Designing a minibinder against an HTH gntR-type domain-containing protein

The target was an HTH gntR-type domain-containing protein from Gammaproteobacteria.

Target sequence: MNKTALRVGNATHASRIYEILRRDIVNGCFQAGEKIAINALKERYCVGLSPLREALNKLAAYGLLTQENQRGFRIPRLDRSELDDIAQMRRKLECMALEQAIRYGDAEWESELLAAAHRLRRANGEDVEHWEHTHGRFHQTLVASCGSAWLLRFIEQLHDQFDRYRRLAPENSSIREVLDAQHDELVELALKRDIKAASLLLENHIMLSHQVALGSCRS

Starting binder sequence: SPPSGEELAARRAEIAELLEQLEEIRHSDDKKRRVRVKARALNAAVEIGNDDLWNETISVLQQ

Co-folded model of the target and the binder:
């Protein structure tokens, strides 16, 4: 089958290319500051130019790429002041969303949260992509009942940007162990509807995650 | 605003006590307790916002 046959349905194809590229960028498959030619991406992903341009333009609009010229893009460089800003905004928005989720969450939300926490716990020690998927699903579910699609959209964008830093940072098993335990504690406090304790714990969780992610900015 | 010298000294002493406690239970079968004490030390270090104290705490935990 040739490449032309694989390009049927440009709009759907562009959305799939966008998701694959976003994931690869966030997961550190490209070096920070790397210049990337469109033709290299076309060959790497075996896709048509039109849907690839559409996907790249969306990524640039969300700040996951910088357009250098008509033929190339750059992976944004890592910047400590940007990471600090992202972490501060995560603390503000995610704690707001958590408070709302606890106020509005019903028995369905409680069940989904327990399931998400269970899947995340079982993902420990499995491959990194699976853990990252269950980890993202956990944090999404924790705040899912907050009642604002816009707030959830902003939080997702902040997580994408933050994860670029976190995925490149050195591992620290002592901090990781504490962060994992905090996931279980967040569920406990959320189900008890203890907004104050849950918010304080989430803030500390984000602050610890921030310290880990800062490892990507050293030297 | 940065912490006062007195606040920093108090926080450093608190963390030192927690790290000593963690060493005393290093070989305990109670993993949940070890994680809880470790979490208290890390939370105390991150809350004060002092880079030197954070790096010192992490260095001890990596041993």
């Amino acid at each position: 089958m040739n490449k032309t046959a694989l390009r049927v349905g440009n709009a759907t194809h562009a959305s799939r290319i966008y998701e694959i590229l976003r994931r690869d960028i966030v997961n550190g498959c490209f070096q920070a500051g790397e210049k990337i030619a469109i033709n290299a991406l076309k060959e790497r992903y075996c896709v048509g130019l039109s849907p690839l341009r559409e996907a790249l333009n969306k990524l640039a609009a969300y700040g996951l790429l910088t357009q250098e010229n008509q033929r190339g893009f750059r992976i944004p460089r890592l910047d400590r002041s940007e990471l600090d800003d992202i972490a501060q905004m995560r603390r503000k928005l995610e704690c707001m969303a958590l408070e709302q989720a606890i106020r509005y969450g019903d028995a369905e939300w409680e069940s989904e949260l327990l399931a998400a926490a269970h899947r995340l716990r079982r993902a420990n020690g499995e491959d990194v992509e699976h853990w990252e998927h269950t980890h993202g699903r956990f944090h999404q579910t924790l705040v899912a009942s907050c009642g604002s699609a816009w707030l959830l959209r902003f939080i997702e964008q902040l997580h994408d940007q933050f994860d670029r830093y976190r995925r490149l940072a050195p591992e620290n098993s002592s901090i990781r162990e504490v962060l994992d335990a905090q996931h279980d504690e967040l569920v406990e406090l959320a189900l008890k509807r203890d907004i104050k304790a849950a918010s304080l714990l989430l803030e500390n969780h984000i602050m610890l995650s921030h310290q880990v992610a800062l490892g990507s900015c050293r030297s | 605003s940065p912490p006062s010298g007195e606040e920093l000294a108090a926080r450093r002493a608190e963390i030192a006590e927690l790290l000593e406690q963690l060493e005393e239970i290093r070989h305990s079968d109670d993993k949940k307790r070890r994680v809880r004490v470790k979490a208290r030390a890390l939370n105390a270090a991150v809350e004060i916002g002092n880079d030197d104290l954070w790096n010192e705490t992490i260095s001890v935990l990596q041993q």

All structures and binding outcomes described here were computed, not measured.

Round 1. Mutating the binder's valine 35 to isoleucine and leucine 42 to glutamate, both in helix 2, was predicted to destabilize the complex severely. Val35 had rested against the target's Glu177, and Leu42 against its Ile175 and Val178, but the variant had no reliable placement. Pressing a charge against these hydrophobic residues was probably the costlier change. The starting design remained the incumbent.

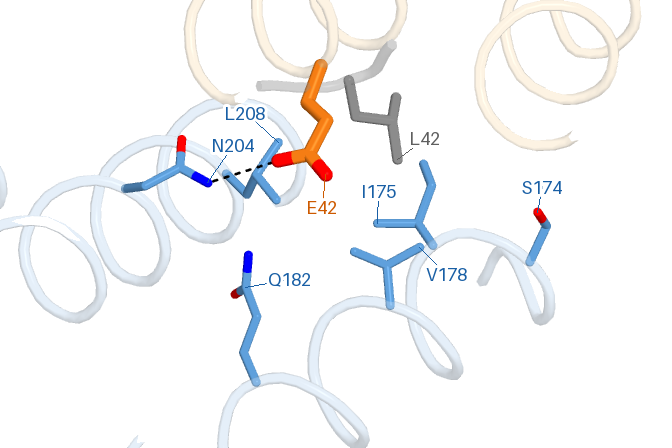
Leucine 42 to glutamate near the target's Ile175 and Val178, with the old side chain gray, the new one orange and target residues blue. Dashes in these pictures mark polar contacts in a single prediction; the discussion ignores those that don't recur across predictions.

Round 2. Changing asparagine 43 to methionine in helix 2 and glutamine 62 to glutamate in helix 3 brought a predicted gain. Asn43 had only grazed the target's Gln182, Asn204 and Leu208, whereas the longer methionine settled against Asn204. Glu62 turned a faint contact with the target's Asn172 into a hydrogen bond, and the binder's Val35 replaced Lys38 against the target's Val178. Either mutation may have helped, and both entered the new incumbent.

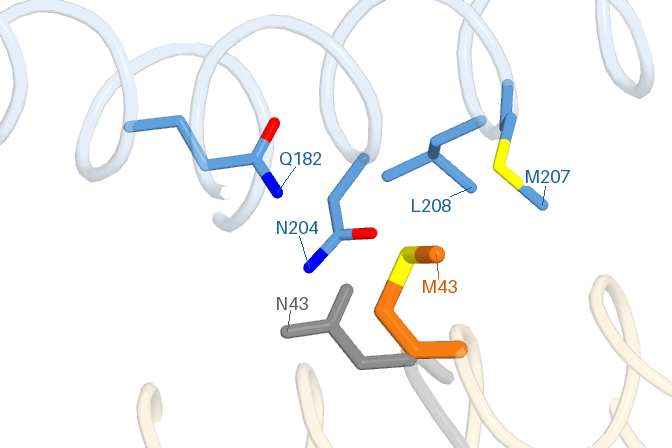
Asparagine 43 to methionine, with the target's Gln182, Asn204, Met207 and Leu208.

Round 3. With alanine 39 changed to leucine in helix 2 and isoleucine 58 to valine in helix 3, the design ranked worse. Position 39 still lay against the target's Val178, and position 58 against its Ile175. The binder's Lys38 and Trp54 even added contacts with the target's Val178 and Val212, respectively. The contacts did not explain the loss, and neither mutation was kept.

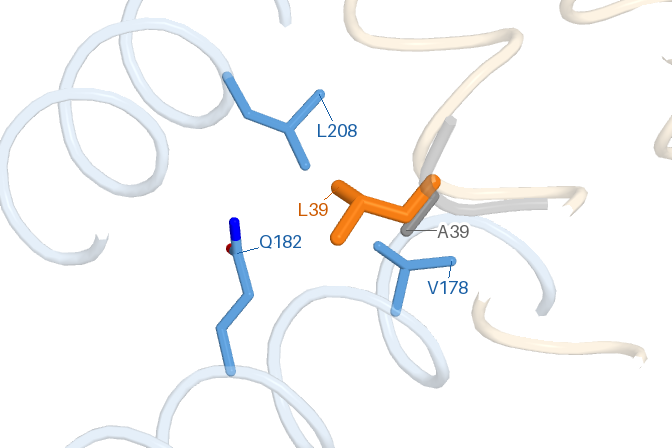
Alanine 39 to leucine, with the target's Val178, Gln182 and Leu208.

Round 4. Pairing alanine 39 to leucine with tryptophan 54 to glutamine gave a large predicted loss. From helix 3, Trp54 had spanned the target's Ile175, Leu208 and Gln211, a largely hydrophobic surface that a smaller, polar amide would cover poorly. No dependable binding mode emerged. Since the previous Leu39 variant had still docked, suspicion fell mainly on the removal of tryptophan.

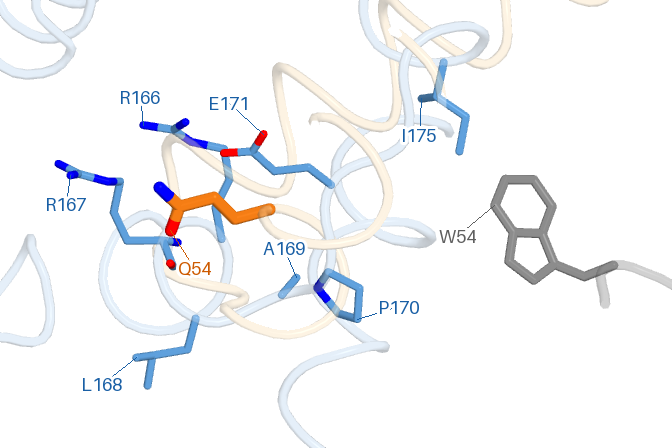
Tryptophan 54 to glutamine, overlaid on the earlier pose, with the target's Arg166 to Glu171 and Ile175.

Round 5. Isoleucine 58 to arginine, together with glutamate 62 to lysine, was predicted to be harmless, ranking about level with the incumbent. Arg58 kept the contact with the target's Ile175, presumably through its hydrocarbon stem, though it came near the like-charged Arg218. Lys62 gave up the hydrogen bond to the target's Asn172. Both positions thus seemed fairly tolerant, but the incumbent stood.

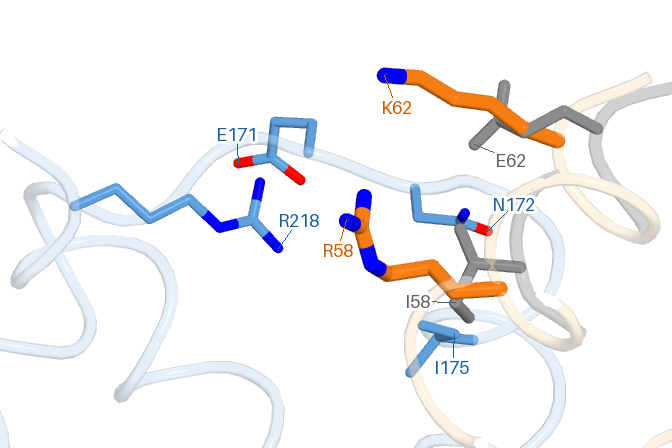
Isoleucine 58 to arginine and glutamate 62 to lysine, with the target's Glu171, Asn172, Ile175 and Arg218.

Round 6. Mutating lysine 31 to glutamate in helix 2 and leucine 61 to histidine in helix 3 was computed to be strongly unfavorable. Lys31 had just brushed the target's Glu177, while Leu61 had leaned on its Ser174 and shared a backbone hydrogen bond with it. The variant could not be placed with confidence. Repulsion from Glu177, a poorly fitting histidine ring, or both could have been responsible.

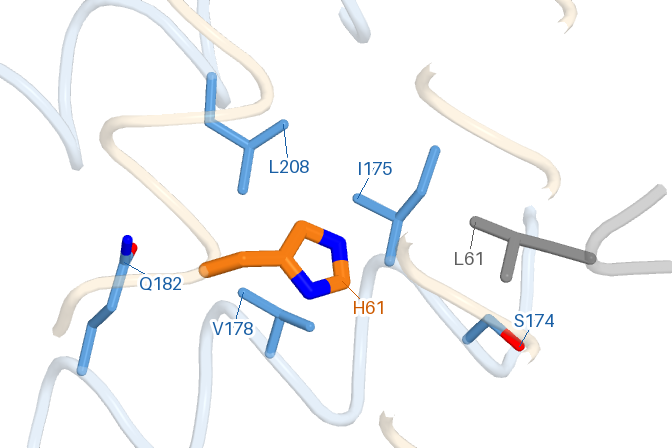
Leucine 61 to histidine, overlaid on the earlier pose, with the target's Ser174, Ile175 and Val178.

Round 7. The combination of valine 46 to serine and glutamate 62 to isoleucine ranked far worse, and its position on the target was uncertain. Val46, in helix 2, had nestled against the target's Met207, Leu208 and Gln211, where a small hydroxyl side chain would supply little hydrophobic surface. Isoleucine could not reproduce Glu62's hydrogen bond to the target's Asn172 either, although round 5 suggested that bond was dispensable.

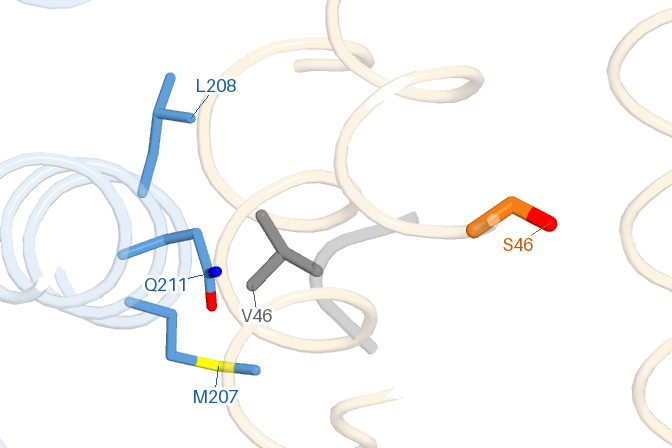
Valine 46 to serine, overlaid on the earlier pose, with the target's Met207, Leu208 and Gln211.

Round 8. Changing lysine 38 to glutamine and glutamate 62 to serine was predicted to be harmful. In helix 2, Lys38 had lain along the target's Ser174, hydrogen bonded to it and formed a salt bridge with Glu177. Neutral glutamine managed only a hydrogen bond to Glu177. Because Ser62 preserved the bond to the target's Asn172, the missing lysine interactions were the likelier cause.

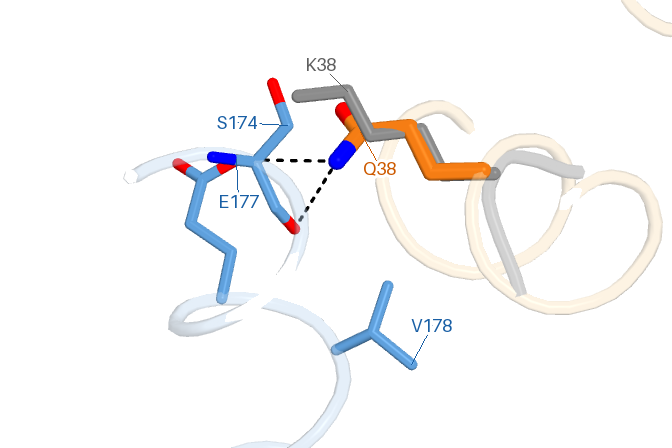
Lysine 38 to glutamine, with the target's Ser174, Glu177 and Val178.

Round 9. Tryptophan 54 to leucine and isoleucine 58 to leucine together produced a large predicted loss. Leu58 still met the target's Ile175, but Leu54 let go of Ile175 and Leu208, retaining only Gln211. The binder's Val46 also lost touch with Leu208. Hydrophobicity alone therefore seemed insufficient at position 54, where the breadth of the indole ring probably mattered.

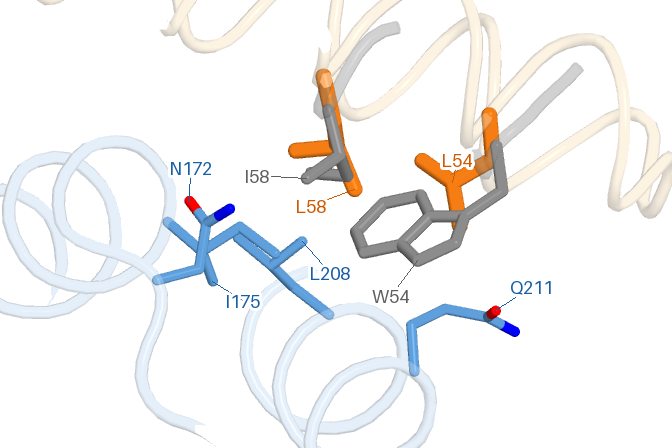
Tryptophan 54 and isoleucine 58, each to leucine, with the target's Asn172, Ile175, Leu208 and Gln211.

Round 10. Mutating tryptophan 54 to histidine and leucine 61 to glutamine was predicted to destabilize the complex greatly, leaving no trustworthy arrangement. Histidine is aromatic but smaller and more polar than tryptophan, and probably could not bridge the target's Ile175, Leu208 and Gln211. Glutamine also replaced a nonpolar side chain beside the target's Ser174, so the two effects could not be separated.

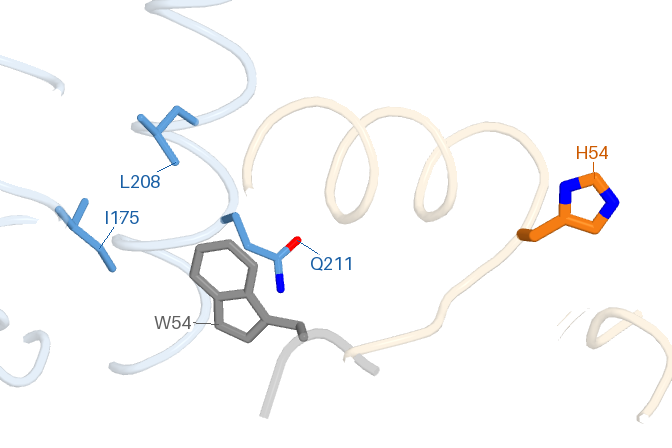
Tryptophan 54 to histidine, overlaid on the earlier pose, with the target's Ile175, Leu208 and Gln211.

Round 11. Valine 46 to phenylalanine with glutamate 62 to methionine was computed to be unfavorable. The binder shifted, and Phe46 left the target's Leu208 and Gln211 for Arg91, Leu200, Glu203 and Asn204, while keeping Met207. Met62 lay against the target's Asn172 and Ile175, with a backbone hydrogen bond to the former, and the binder's Lys31 gained a salt bridge to the target's Glu177. However, the binder's Ala39 parted from the target's Val178, and Leu42 from its Ile175. The ring may have been too bulky for valine's site.

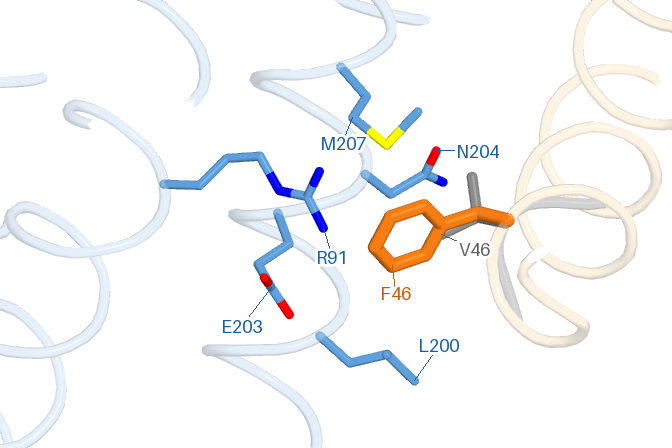
Valine 46 to phenylalanine, with the old binder overlaid on the new pose, near the target's Arg91, Leu200, Glu203, Asn204 and Met207.

Round 12. Changing aspartate 51 to glutamate and isoleucine 58 to alanine, both in helix 3, was predicted to be helpful. Glu51 maintained the salt bridge to the target's Arg80, perhaps more comfortably with its extra methylene. Position 58 exchanged its contact with the target's Ile175 for a backbone hydrogen bond to Asn172, possibly because alanine allowed a closer approach. Neither mutation was tested alone, and the pair passed into the new incumbent.

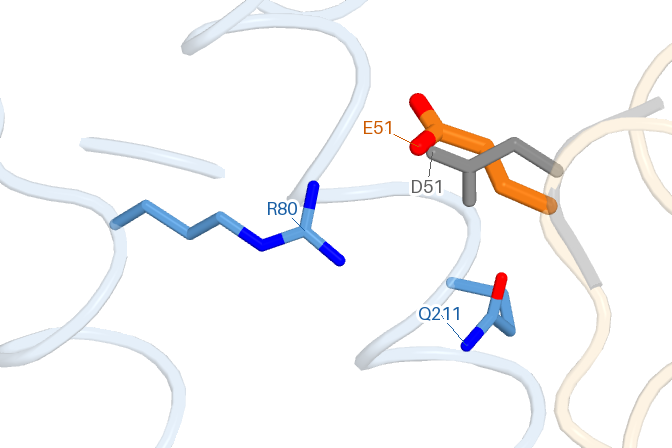
Aspartate 51 to glutamate, with the target's Arg80 and Gln211.

Round 13. A large predicted loss followed from lysine 38 to serine combined with leucine 42 to glutamate. Serine lacked the charge and reach that had linked Lys38 to the target's Glu177, and glutamate again replaced the leucine covering the target's Ile175 and Val178. As in round 1, no reliable complex was modelled, consistent with this patch rejecting a negative charge.

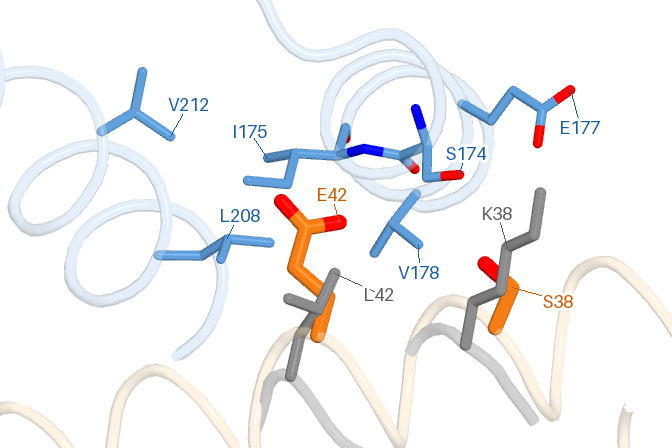
Leucine 42 to glutamate and lysine 38 to serine, overlaid on the earlier pose, with the target's Ser174, Ile175, Glu177 and Val178.

Round 14. The variant carrying alanine 58 to leucine and leucine 61 to isoleucine ranked worse. Leu58 restored contact with the target's Ile175 but lost the backbone hydrogen bond to Asn172. Ile61 likewise lost the backbone bond to the target's Ser174 and only skimmed that residue. The binder's Glu62 regained its bond to Asn172, apparently too little to compensate.

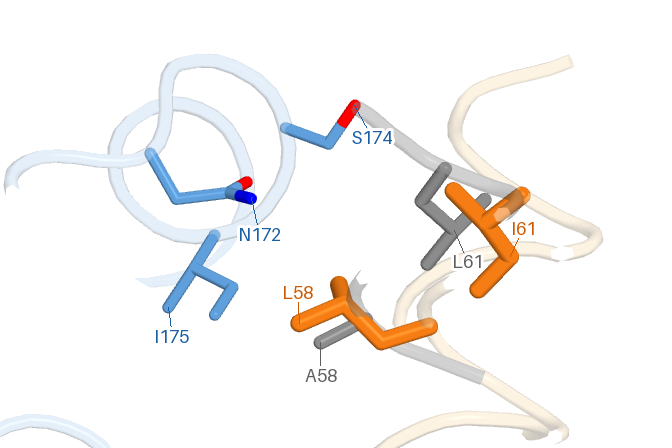
Alanine 58 to leucine and leucine 61 to isoleucine, with the target's Asn172, Ser174 and Ile175.

Round 15. Mutating glutamate 51 to isoleucine and glutamate 62 to leucine was predicted to be very harmful, and the variant found no convincing fit. Glu62 had been only loosely in touch with the target's Glu171 and Asn172, whereas Glu51 had paired with its Arg80. Isoleucine cannot form that salt bridge, which made position 51 the more plausible source of the loss.

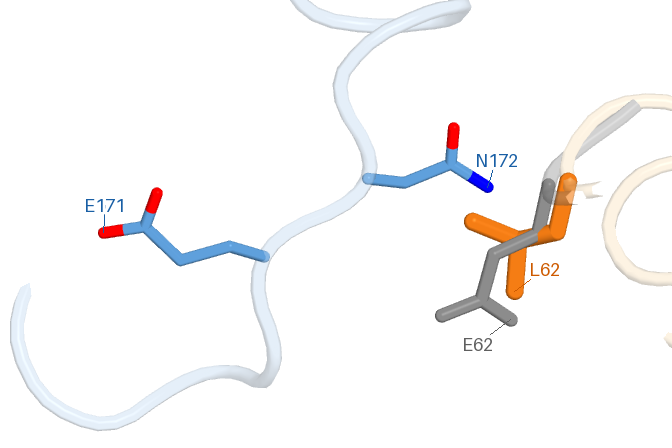
Glutamate 62 to leucine, with the target's Glu171 and Asn172.

Round 16. Valine 46 to leucine plus tryptophan 54 to asparagine ranked far below the incumbent, with no well-defined binding mode. Both original residues had touched the target's Leu208 and Gln211, so the mutations disturbed the same patch. A small amide in place of the indole could have accounted for the outcome, leaving the effect of Leu46 unresolved.

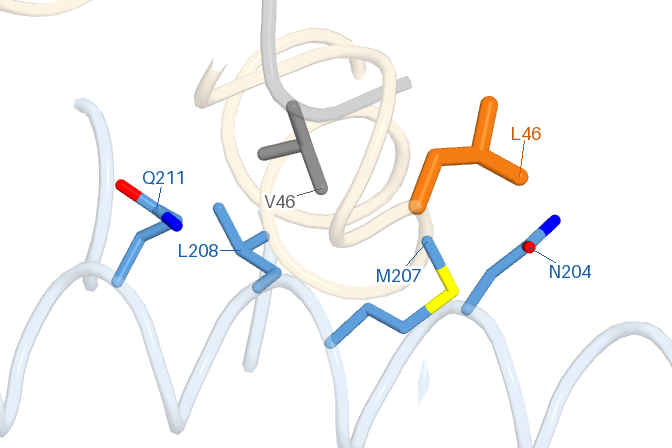
Valine 46 to leucine, overlaid on the earlier pose, with the target's Asn204, Met207, Leu208 and Gln211.

Round 17. Changing tryptophan 54 to arginine and leucine 61 to methionine was computed to be highly unfavorable, and the docking became unreliable. Arginine is long, but it would offer the target's Ile175 and Leu208 a charge in place of a broad nonpolar face. Whether Met61 could preserve the backbone hydrogen bond to the target's Ser174 remained unknown.

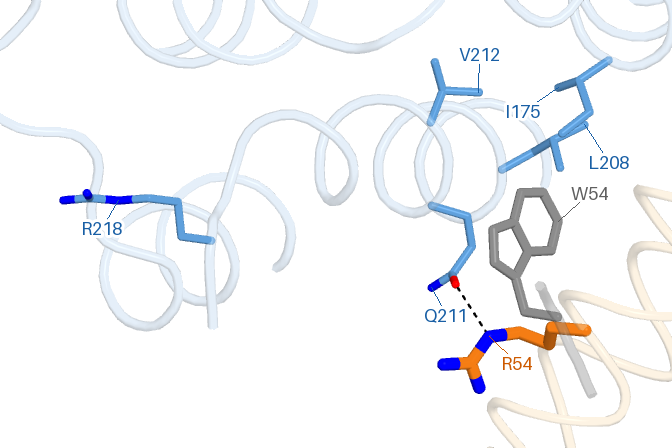
Tryptophan 54 to arginine, with the target's Ile175, Leu208, Gln211, Val212 and Arg218.

Round 18. Lysine 31 to glutamine, combined with lysine 38 to glutamate, was predicted to destabilize the complex sharply. Lys31 had hardly reached the target's Glu177, but Lys38 had formed a salt bridge with it and a hydrogen bond with Ser174. Reversing that charge probably turned attraction into repulsion, and the variant had no credible placement.

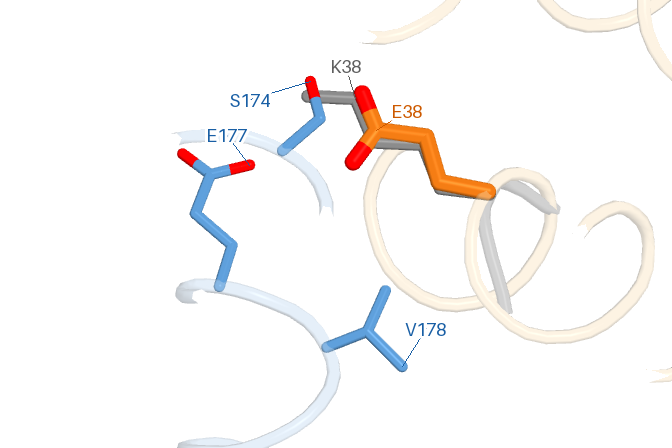
Lysine 38 to glutamate, overlaid on the earlier pose, with the target's Ser174, Glu177 and Val178.

The incumbent from round 12 was the best design overall, with a confidently modelled interface and a large predicted gain over the start. It carried asparagine 43 to methionine, aspartate 51 to glutamate, isoleucine 58 to alanine and glutamine 62 to glutamate.

Final binder sequence: SPPSGEELAARRAEIAELLEQLEEIRHSDDKKRRVRVKARALMAAVEIGNEDLWNETASVLEQ

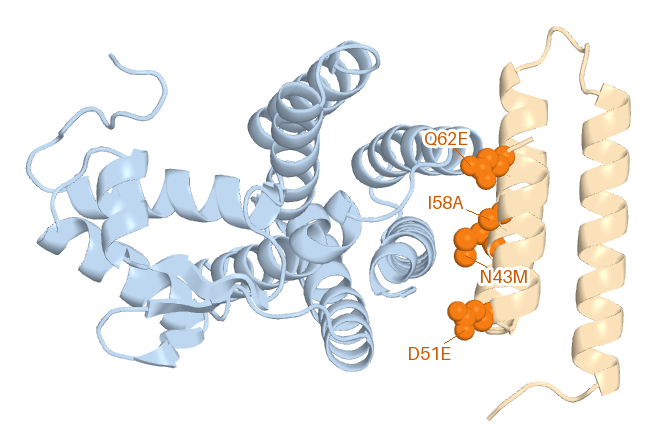
The final complex, with the target pale blue, the binder pale orange and side chains that differ from the start as orange spheres.

Although the mutations always came in pairs, the predictions consistently favored a hydrophobic center. The binder's Trp54 covered the target's Ile175, Leu208 and Gln211, Leu42 covered its Ile175 and Val178, and the compact Val46 fitted against its Met207, Leu208 and Gln211. Nearby, the binder's Val35 and Ala39 met the target's Val178, and Met43 reached its Asn204.

Around that center, the predictions favored a positive Lys38 facing the target's Glu177 and Ser174, and an acidic residue at binder position 51 facing its Arg80. They also favored Ala58 and Leu61, with backbone hydrogen bonds to the target's Asn172 and Ser174, respectively, while binder position 62 seemed less demanding. On this evidence, a binder should avoid replacing Trp54, placing an acid at 38 or 42, losing the acid at 51, or making position 46 polar or bulky.